# Minibinder mutations against a rubrerythrin rubredoxin-like domain

The target was a rubrerythrin rubredoxin-like domain-containing protein, or possibly one domain of it.

Target sequence: MKQFFKSESGEIHFGDLAEPGFLAAKIENIDSILENLGAKKLWRCTVCNDLHIGEKPPKICPTCFAEEAYVEINKKEFLEMVK

Starting binder sequence: SESLIDFLKENLPPEEVARFIERFRRLMRRATPEERERLREAGAPEAMREMAEAVREAVENGDNEEAIRIMERFVDFLERIIRRS

This is the structural model for those sequences.
Amino acid sequence: MKQFFKSESGEIHFGDLAEPGFLAAKIENIDSILENLGAKKLWRCTVCNDLHIGEKPPKICPTCFAEEAYVEINKKEFLEMVK
Amino acid sequence: SESLIDFLKENLPPEEVARFIERFRRLMRRATPEERERLREAGAPEAMREMAEAVREAVENGDNEEAIRIMERFVDFLERIIRRS
């Protein structure tokens, strides 16, 4: 069961599990977040499809544990995957 | 690009894929912080990527039985590390 998590620094993760320092969060307006990324990018794990919003992706996917498994994706792909 | 999970669902018998996914997710959900650290120290993150590459190669070579064996060996490895006491 996938859910959103947030870090204190404003990173967002969508997946079954998140890194330490992330807390479960409700995201009321994902479109607003995507319109205001700043330096953040959108990332997807090529093993398990977990998503991440941050300047860099997780080095190890917190759900599937794959190392260096993330690729950058665009907003359209991100929105399709969060459904 | 196609994720490993999507690749498995499209190319292997559904019952085998479901069994792998359930075993793997159960282990990772239940792993304590200490067990996750043992997994990290034992090289599980690298092993996951190596497993993903080997499974794709086995399927591309038409050897679904080998792909399934690779997946099972990986989950067995994780279980062994987690059950150490």

All structures and binding changes described here were computed, and none was measured in an experiment.

## Design 1

Three binder mutations came together: glutamate 16 to aspartate and phenylalanine 24 to leucine in helix 2, and glutamate 57 to arginine in helix 4. Only Phe24 had a steady contact, with the target's Cys64. The design was superior by the score and became the parent sequence. Leu24 only grazed Cys64, while Asp16 and Arg57 made no lasting target contact, so the contacts did not explain the gain.

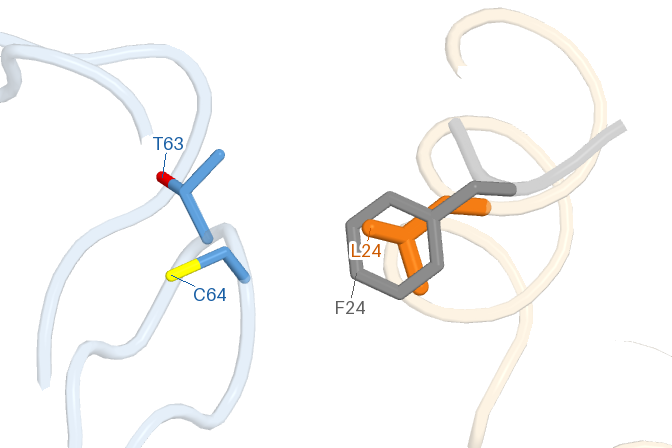
Phenylalanine 24 to leucine, with the old side chain in gray, the new one in orange and target residues Thr63 and Cys64 in blue. Here and below, any dashes link polar atoms that lie close in one sampled model; the discussion ignores those that don't recur across predictions.

## Design 2

The mutation was leucine 78 to methionine in helix 5, where the leucine had no regular contact with the target. It was computed to be favorable and was added to the parent sequence. Met78 rested against the target's Phe65, probably because its longer, flexible side chain could reach an aromatic ring that branched leucine could not.

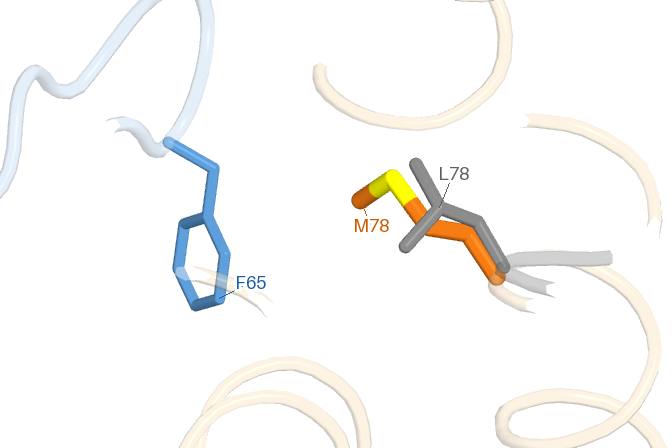
Leucine 78 to methionine, beside target Phe65.

## Design 3

Proline 45 to methionine replaced a helix 4 residue nestled against the target's Ile60, Phe65 and Glu67. The result was a far poorer predicted binder, and the parent sequence was kept. The binder shifted, placing Met45 against target Phe5, Leu17 and Ala18. Binder Met48 gained contact with Phe65, but Ser3 and Leu24 lost their packing against target Thr46 and Cys64, and Arg25 lost its salt bridge to target Asp16. The long side chain may not have fitted where compact proline had.

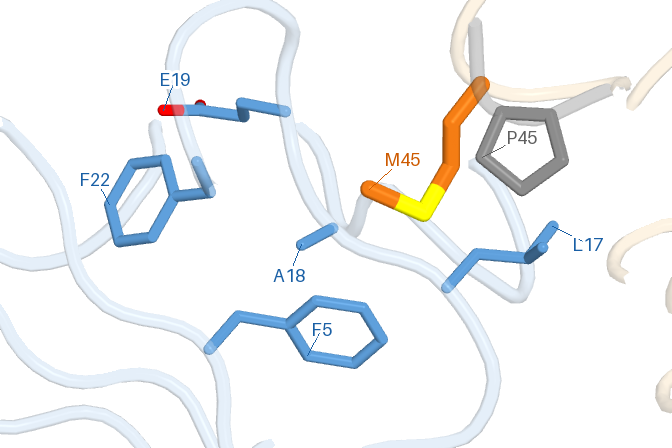
Proline 45 to methionine, with the old binder overlaid on the new pose, near target Phe5, Leu17 and Ala18.

## Design 4

Isoleucine 5 to valine in helix 1 was paired with arginine 36 to lysine in helix 3. Ile5 had touched target Cys48 and shared a backbone hydrogen bond with Val47. Arg36 had hydrogen-bonded to the backbone of target Pro62 and leaned on Phe65. This design was expected to be a much weaker binder and was dropped. The binder moved, neither new residue held a steady contact, and Arg25 parted from target Asp16. Both substitutions were conservative, but the lost reach may have mattered at either site.

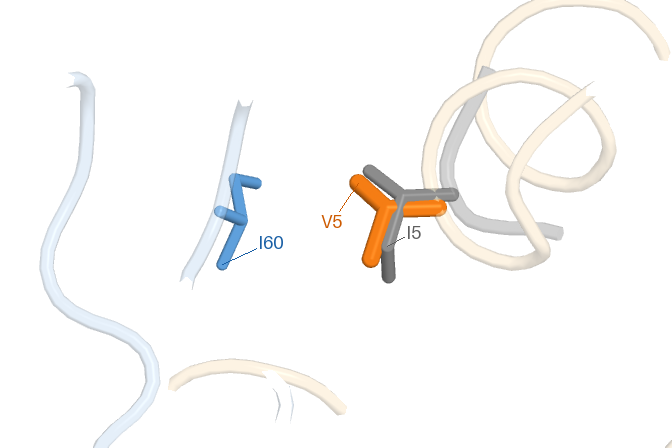
Isoleucine 5 to valine, with the old binder overlaid on the new pose, near target Ile60.

## Design 5

Alanine 44 to glycine removed a helix 4 methyl group that had lain against target Phe65. By the score, the design was far inferior, so Ala44 stayed. Gly44 scarcely reached the ring, and a new salt bridge between binder Arg49 and target Glu67 did not compensate. Lost nonpolar packing was a likely cause, perhaps along with glycine's tendency to loosen helices.

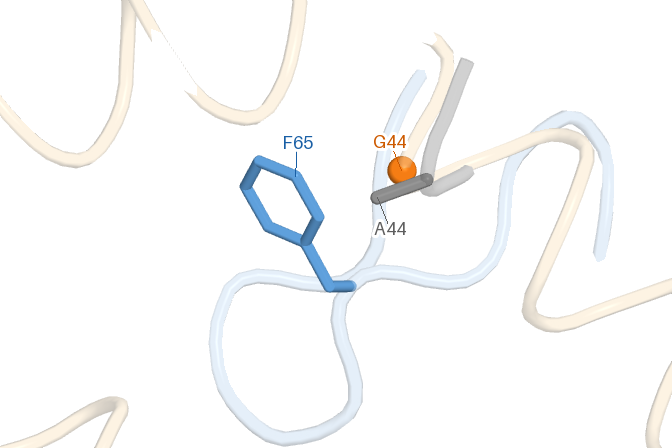
Alanine 44 to glycine, beside target Phe65.

## Design 6

This design combined glutamate 2 to proline, aspartate 6 to histidine and proline 45 to glutamate. Glu2, in the N-terminal loop, had brushed target Thr46, and Asp6, in helix 1, had hydrogen-bonded to target Asn49. Pro45 had contacted target Ile60, Phe65 and Glu67. The set was computed to be strongly unfavorable and was discarded. No reliable binding arrangement emerged. A larger, negative side chain beside Glu67 was one plausible cause, and disruption of the bond to Asn49 was another.

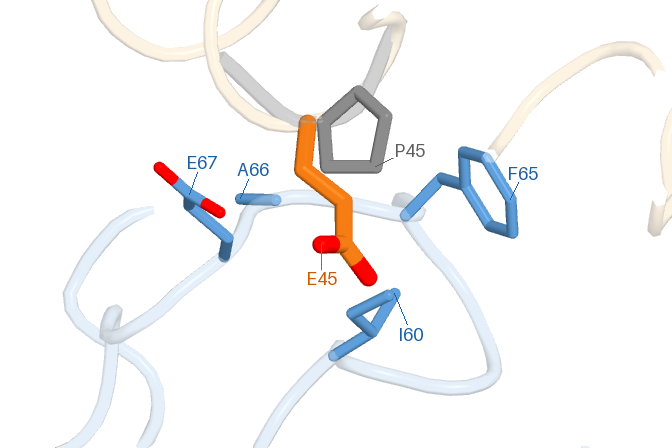
Proline 45 to glutamate, overlaid on the parent pose, with target Ile60, Phe65, Ala66 and Glu67.

## Design 7

Glutamate 2 to lysine accompanied isoleucine 5 to leucine. Glu2 had lightly touched target Thr46, while Ile5 had engaged target Val47 and Cys48. Binding was expected to be far weaker, and neither mutation was retained. The binder could not be placed with confidence. Isoleucine's particular branching may have suited Cys48, although the charge reversal at position 2 could also have contributed.

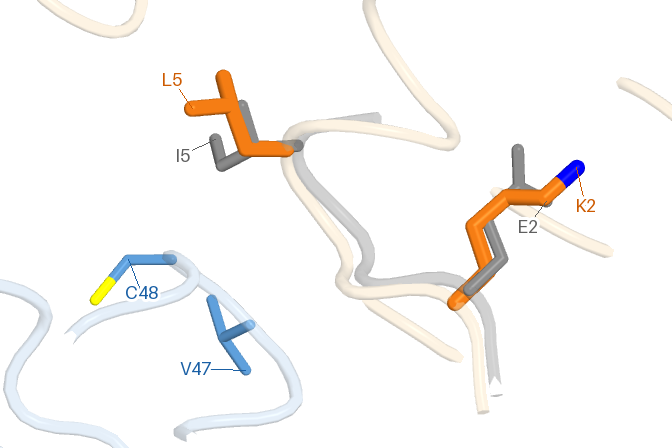
Isoleucine 5 to leucine and glutamate 2 to lysine, overlaid on the parent pose, with target Val47 and Cys48.

## Design 8

The mutations were leucine 4 to glycine, arginine 36 to leucine and arginine 49 to alanine. Leu4, in helix 1, had covered target Val47 and shared a backbone hydrogen bond with Thr46. Arg36 had held target Pro62 and Phe65, and Arg49, in helix 4, had lain along target Glu67. A much poorer predicted binder resulted, leaving the parent sequence unchanged. Its position on the target was uncertain. Three contacting side chains had been shortened at once, and any of them might have been responsible.

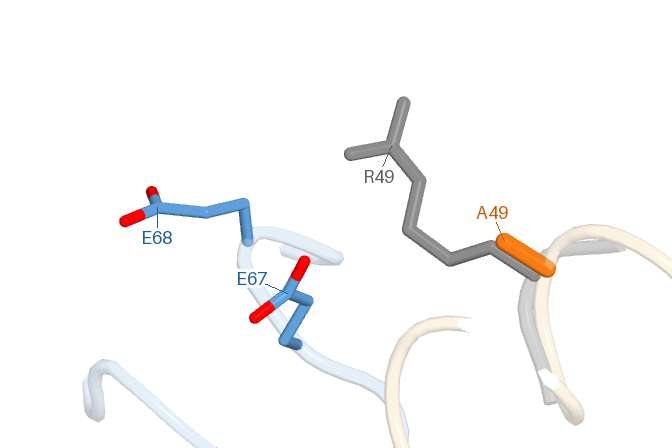
Arginine 49 to alanine, overlaid on the parent pose, with target Glu67 and Glu68.

## Design 9

Methionine 48 to phenylalanine came with the reversion of methionine 78 to leucine. Met48, in helix 4, had fitted against target Cys64 and Ala66, and Met78 against target Phe65. The pair was far inferior by the score and was set aside. No dependable complex was predicted. Earlier designs had docked with Leu78, so suspicion fell mainly on the rigid, bulky ring at position 48.

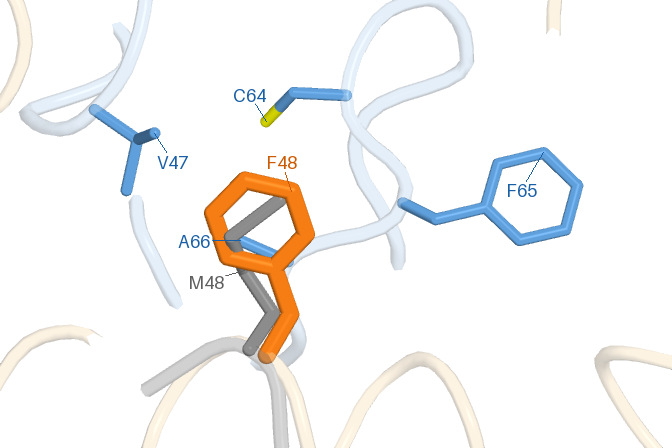
Methionine 48 to phenylalanine, with target Val47, Cys64, Phe65 and Ala66.

## Design 10

Helix 4 received glutamate 46 to phenylalanine, methionine 48 to phenylalanine and arginine 49 to asparagine. Glu46 and Arg49 had both touched target Glu67, and Met48 had met target Cys64 and Ala66. The combination was computed to be highly unfavorable and was not kept. Its contacts could not be reliably assigned. Phe48 was shared with design 9, which again suggested crowding, though it was never tested alone.

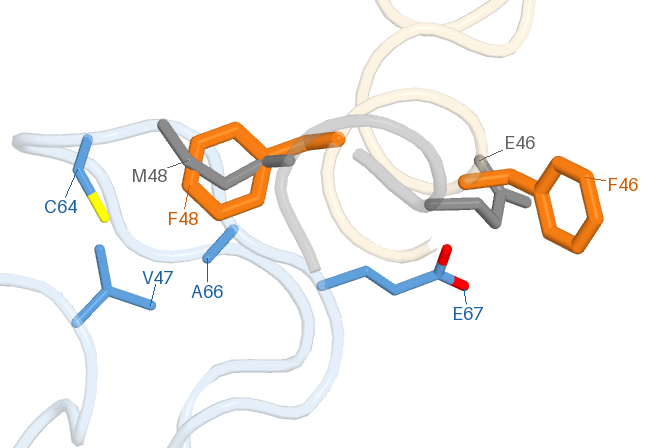
Methionine 48 to phenylalanine and glutamate 46 to phenylalanine, with target Val47, Cys64, Ala66 and Glu67.

## Design 11

Leucine 4 to glycine was made alone, at the residue that had bonded to the backbone of target Thr46 and covered Val47. The design was expected to be a far weaker binder, so Leu4 remained. The prediction gave no trustworthy placement. Glycine could in principle still form the backbone bond, which pointed to lost hydrophobic contact or a frayed helix 1. This mutation alone could have accounted for the outcome of design 8.

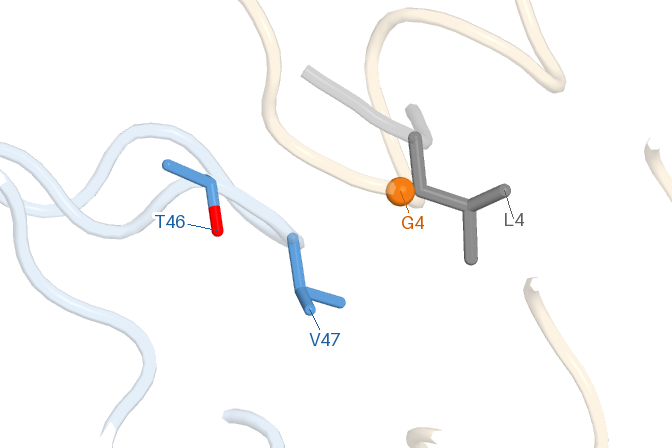
Leucine 4 to glycine, overlaid on the parent pose, with target Thr46 and Val47.

## Design 12

Leucine 24 to alanine was combined with proline 45 to isoleucine. In the parent sequence, Leu24 had rested on target Cys64, and Pro45 on target Ile60, Phe65 and Glu67. The design proved greatly inferior by the score and was dropped. In a shifted pose, Ala24 met target Phe65, and Ile45 met target Phe5 and Leu17. Binder Ile5 came away from target Cys48, and binder Leu39 and Ala44 left Phe65. The resemblance to design 3 suggested that bulk at position 45 displaced the binder.

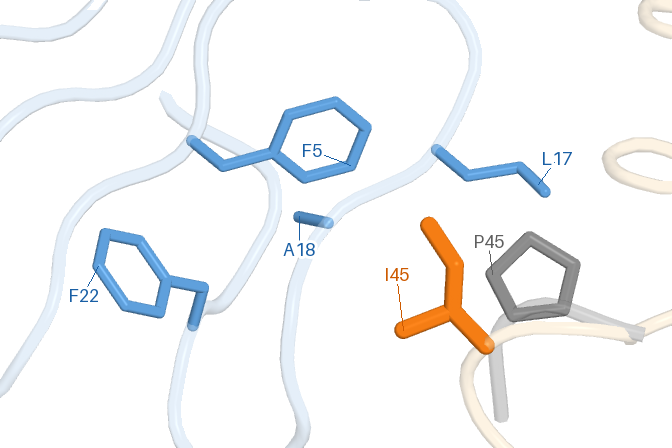
Proline 45 to isoleucine, with the old binder overlaid on the new pose, near target Phe5, Leu17, Ala18 and Phe22.

## Design 13

This design carried leucine 4 to tyrosine, arginine 36 to lysine and glutamate 46 to tyrosine. On the target, Leu4 had contacted Thr46 and Val47, Arg36 had contacted Pro62 and Phe65, and Glu46 had adjoined Glu67. It was a much poorer predicted binder and went no further. How it would dock was unresolved. Tyrosine may have been too large at either site, or lysine a poor substitute for arginine's flat, hydrogen-bonding guanidinium group.

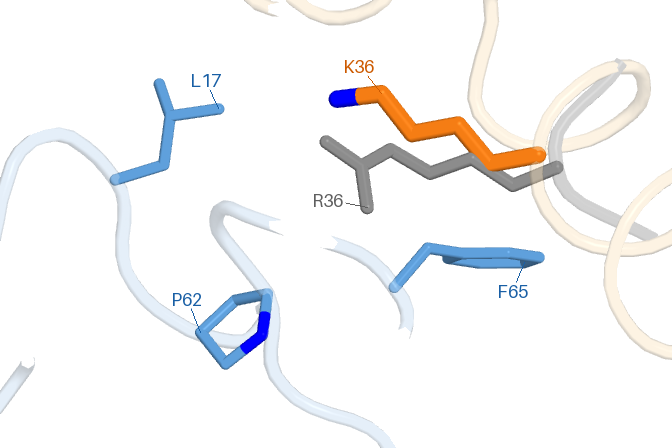
Arginine 36 to lysine, overlaid on the parent pose, with target Leu17, Pro62 and Phe65.

## Design 14

Isoleucine 5 to proline, leucine 24 to isoleucine and arginine 40 to methionine were introduced together. Ile5 had engaged target Val47 and Cys48, Leu24 target Cys64, and Arg40, in helix 3, target Ile60. The mutations were computed to be very unfavorable, and the parent sequence stood. No convincing pose was found. Proline lacks a backbone amide hydrogen and may have broken the bond to Val47, but its effect was not isolated.

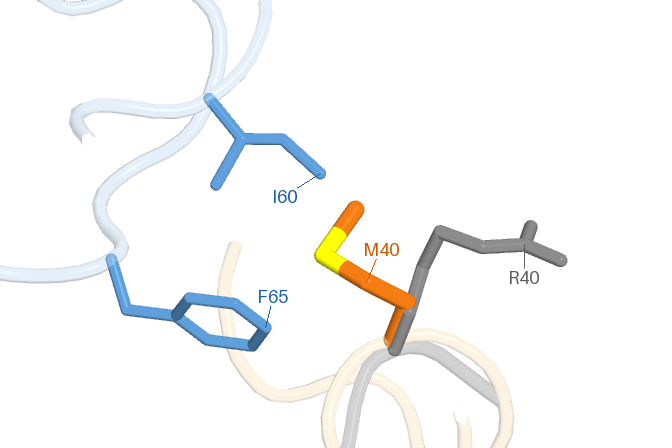
Arginine 40 to methionine, overlaid on the parent pose, with target Ile60 and Phe65.

## Design 15

Glutamate 46 to asparagine removed a negative charge that had sat against the target's likewise negative Glu67. The design was about equal by the score and was not adopted. Asn46 hardly touched Glu67, so any relief from repulsion may have been offset by lost packing.

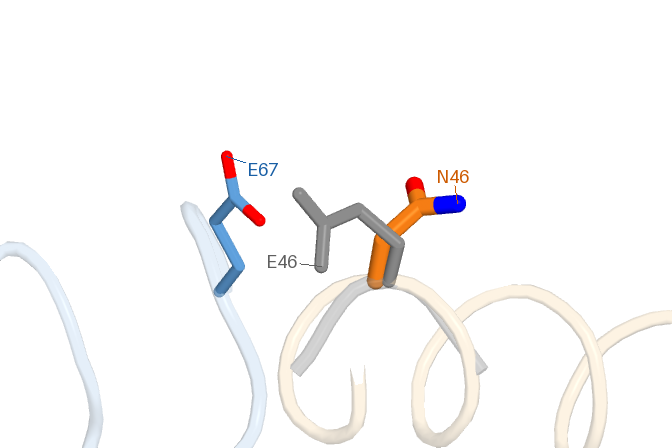
Glutamate 46 to asparagine, beside target Glu67.

## Design 16

Proline 45 to glycine was paired with glutamate 46 to arginine. Pro45 had contacted target Ile60, Phe65 and Glu67, and Glu46 had placed a like charge beside Glu67. The design was expected to be a stronger binder and became the parent sequence. Gly45 formed a backbone-to-backbone hydrogen bond with Glu67, plausibly using the amide hydrogen that proline lacked. Arg46 only skimmed Glu67, though its positive charge may have helped. Design 15 suggested that removing the negative charge was insufficient, but neither new mutation was tested alone.

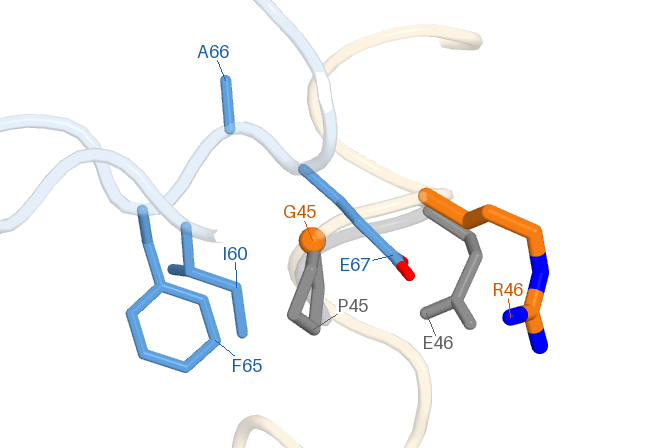
Proline 45 to glycine and glutamate 46 to arginine, with target Ile60, Phe65, Ala66 and Glu67.

## Final sequence and target preferences

Design 16 was the best overall and was far superior to the start by the score. It carried Asp16, Leu24 and Arg57 from design 1, Met78 from design 2, and its own Gly45 and Arg46. Its interface was predicted with confidence.

Final binder sequence: SESLIDFLKENLPPEDVARFIERLRRLMRRATPEERERLREAGAGRAMREMAEAVRRAVENGDNEEAIRIMERFVDFMERIIRRS

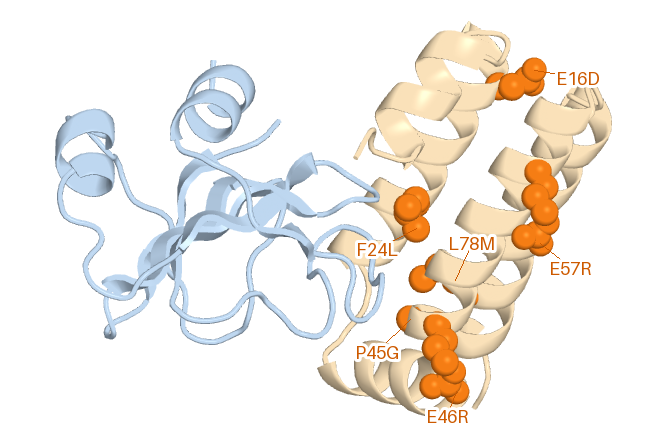
The whole final complex, with the target in pale blue, the binder in pale orange and side chains that differ from the start as orange spheres.

The predictions favored two main anchors. In the first, binder Leu4 and Ile5 made backbone hydrogen bonds to target Thr46 and Val47 and laid hydrophobic side chains on Val47 and Cys48. Around them, the binder's small polar Ser1, Ser3 and Asp6 supplied hydrogen bonds to target Arg44 or Asn49.

In the second, binder Met28, Leu39, Ala44 and Met78 surrounded target Phe65 with nonpolar side chains, joined by Arg36, which also bonded to the backbone of target Pro62. Nearby, the binder's Leu24 and flexible Met48 covered target Cys64, and Arg40 rested on target Ile60. The target's acidic residues were met by a salt bridge from Arg25 to Asp16, and by hydrogen bonds from Gly45 and Arg49 to the backbone of Glu67.

The predictions disfavored glycine at binder positions 4 and 44, and side chains larger than proline at 45. Replacing Ile5 or Arg36, or placing phenylalanine at 48, also looked costly, though only combined mutations supported this. Position 46 was more tolerant, accepting asparagine alone and arginine alongside Gly45.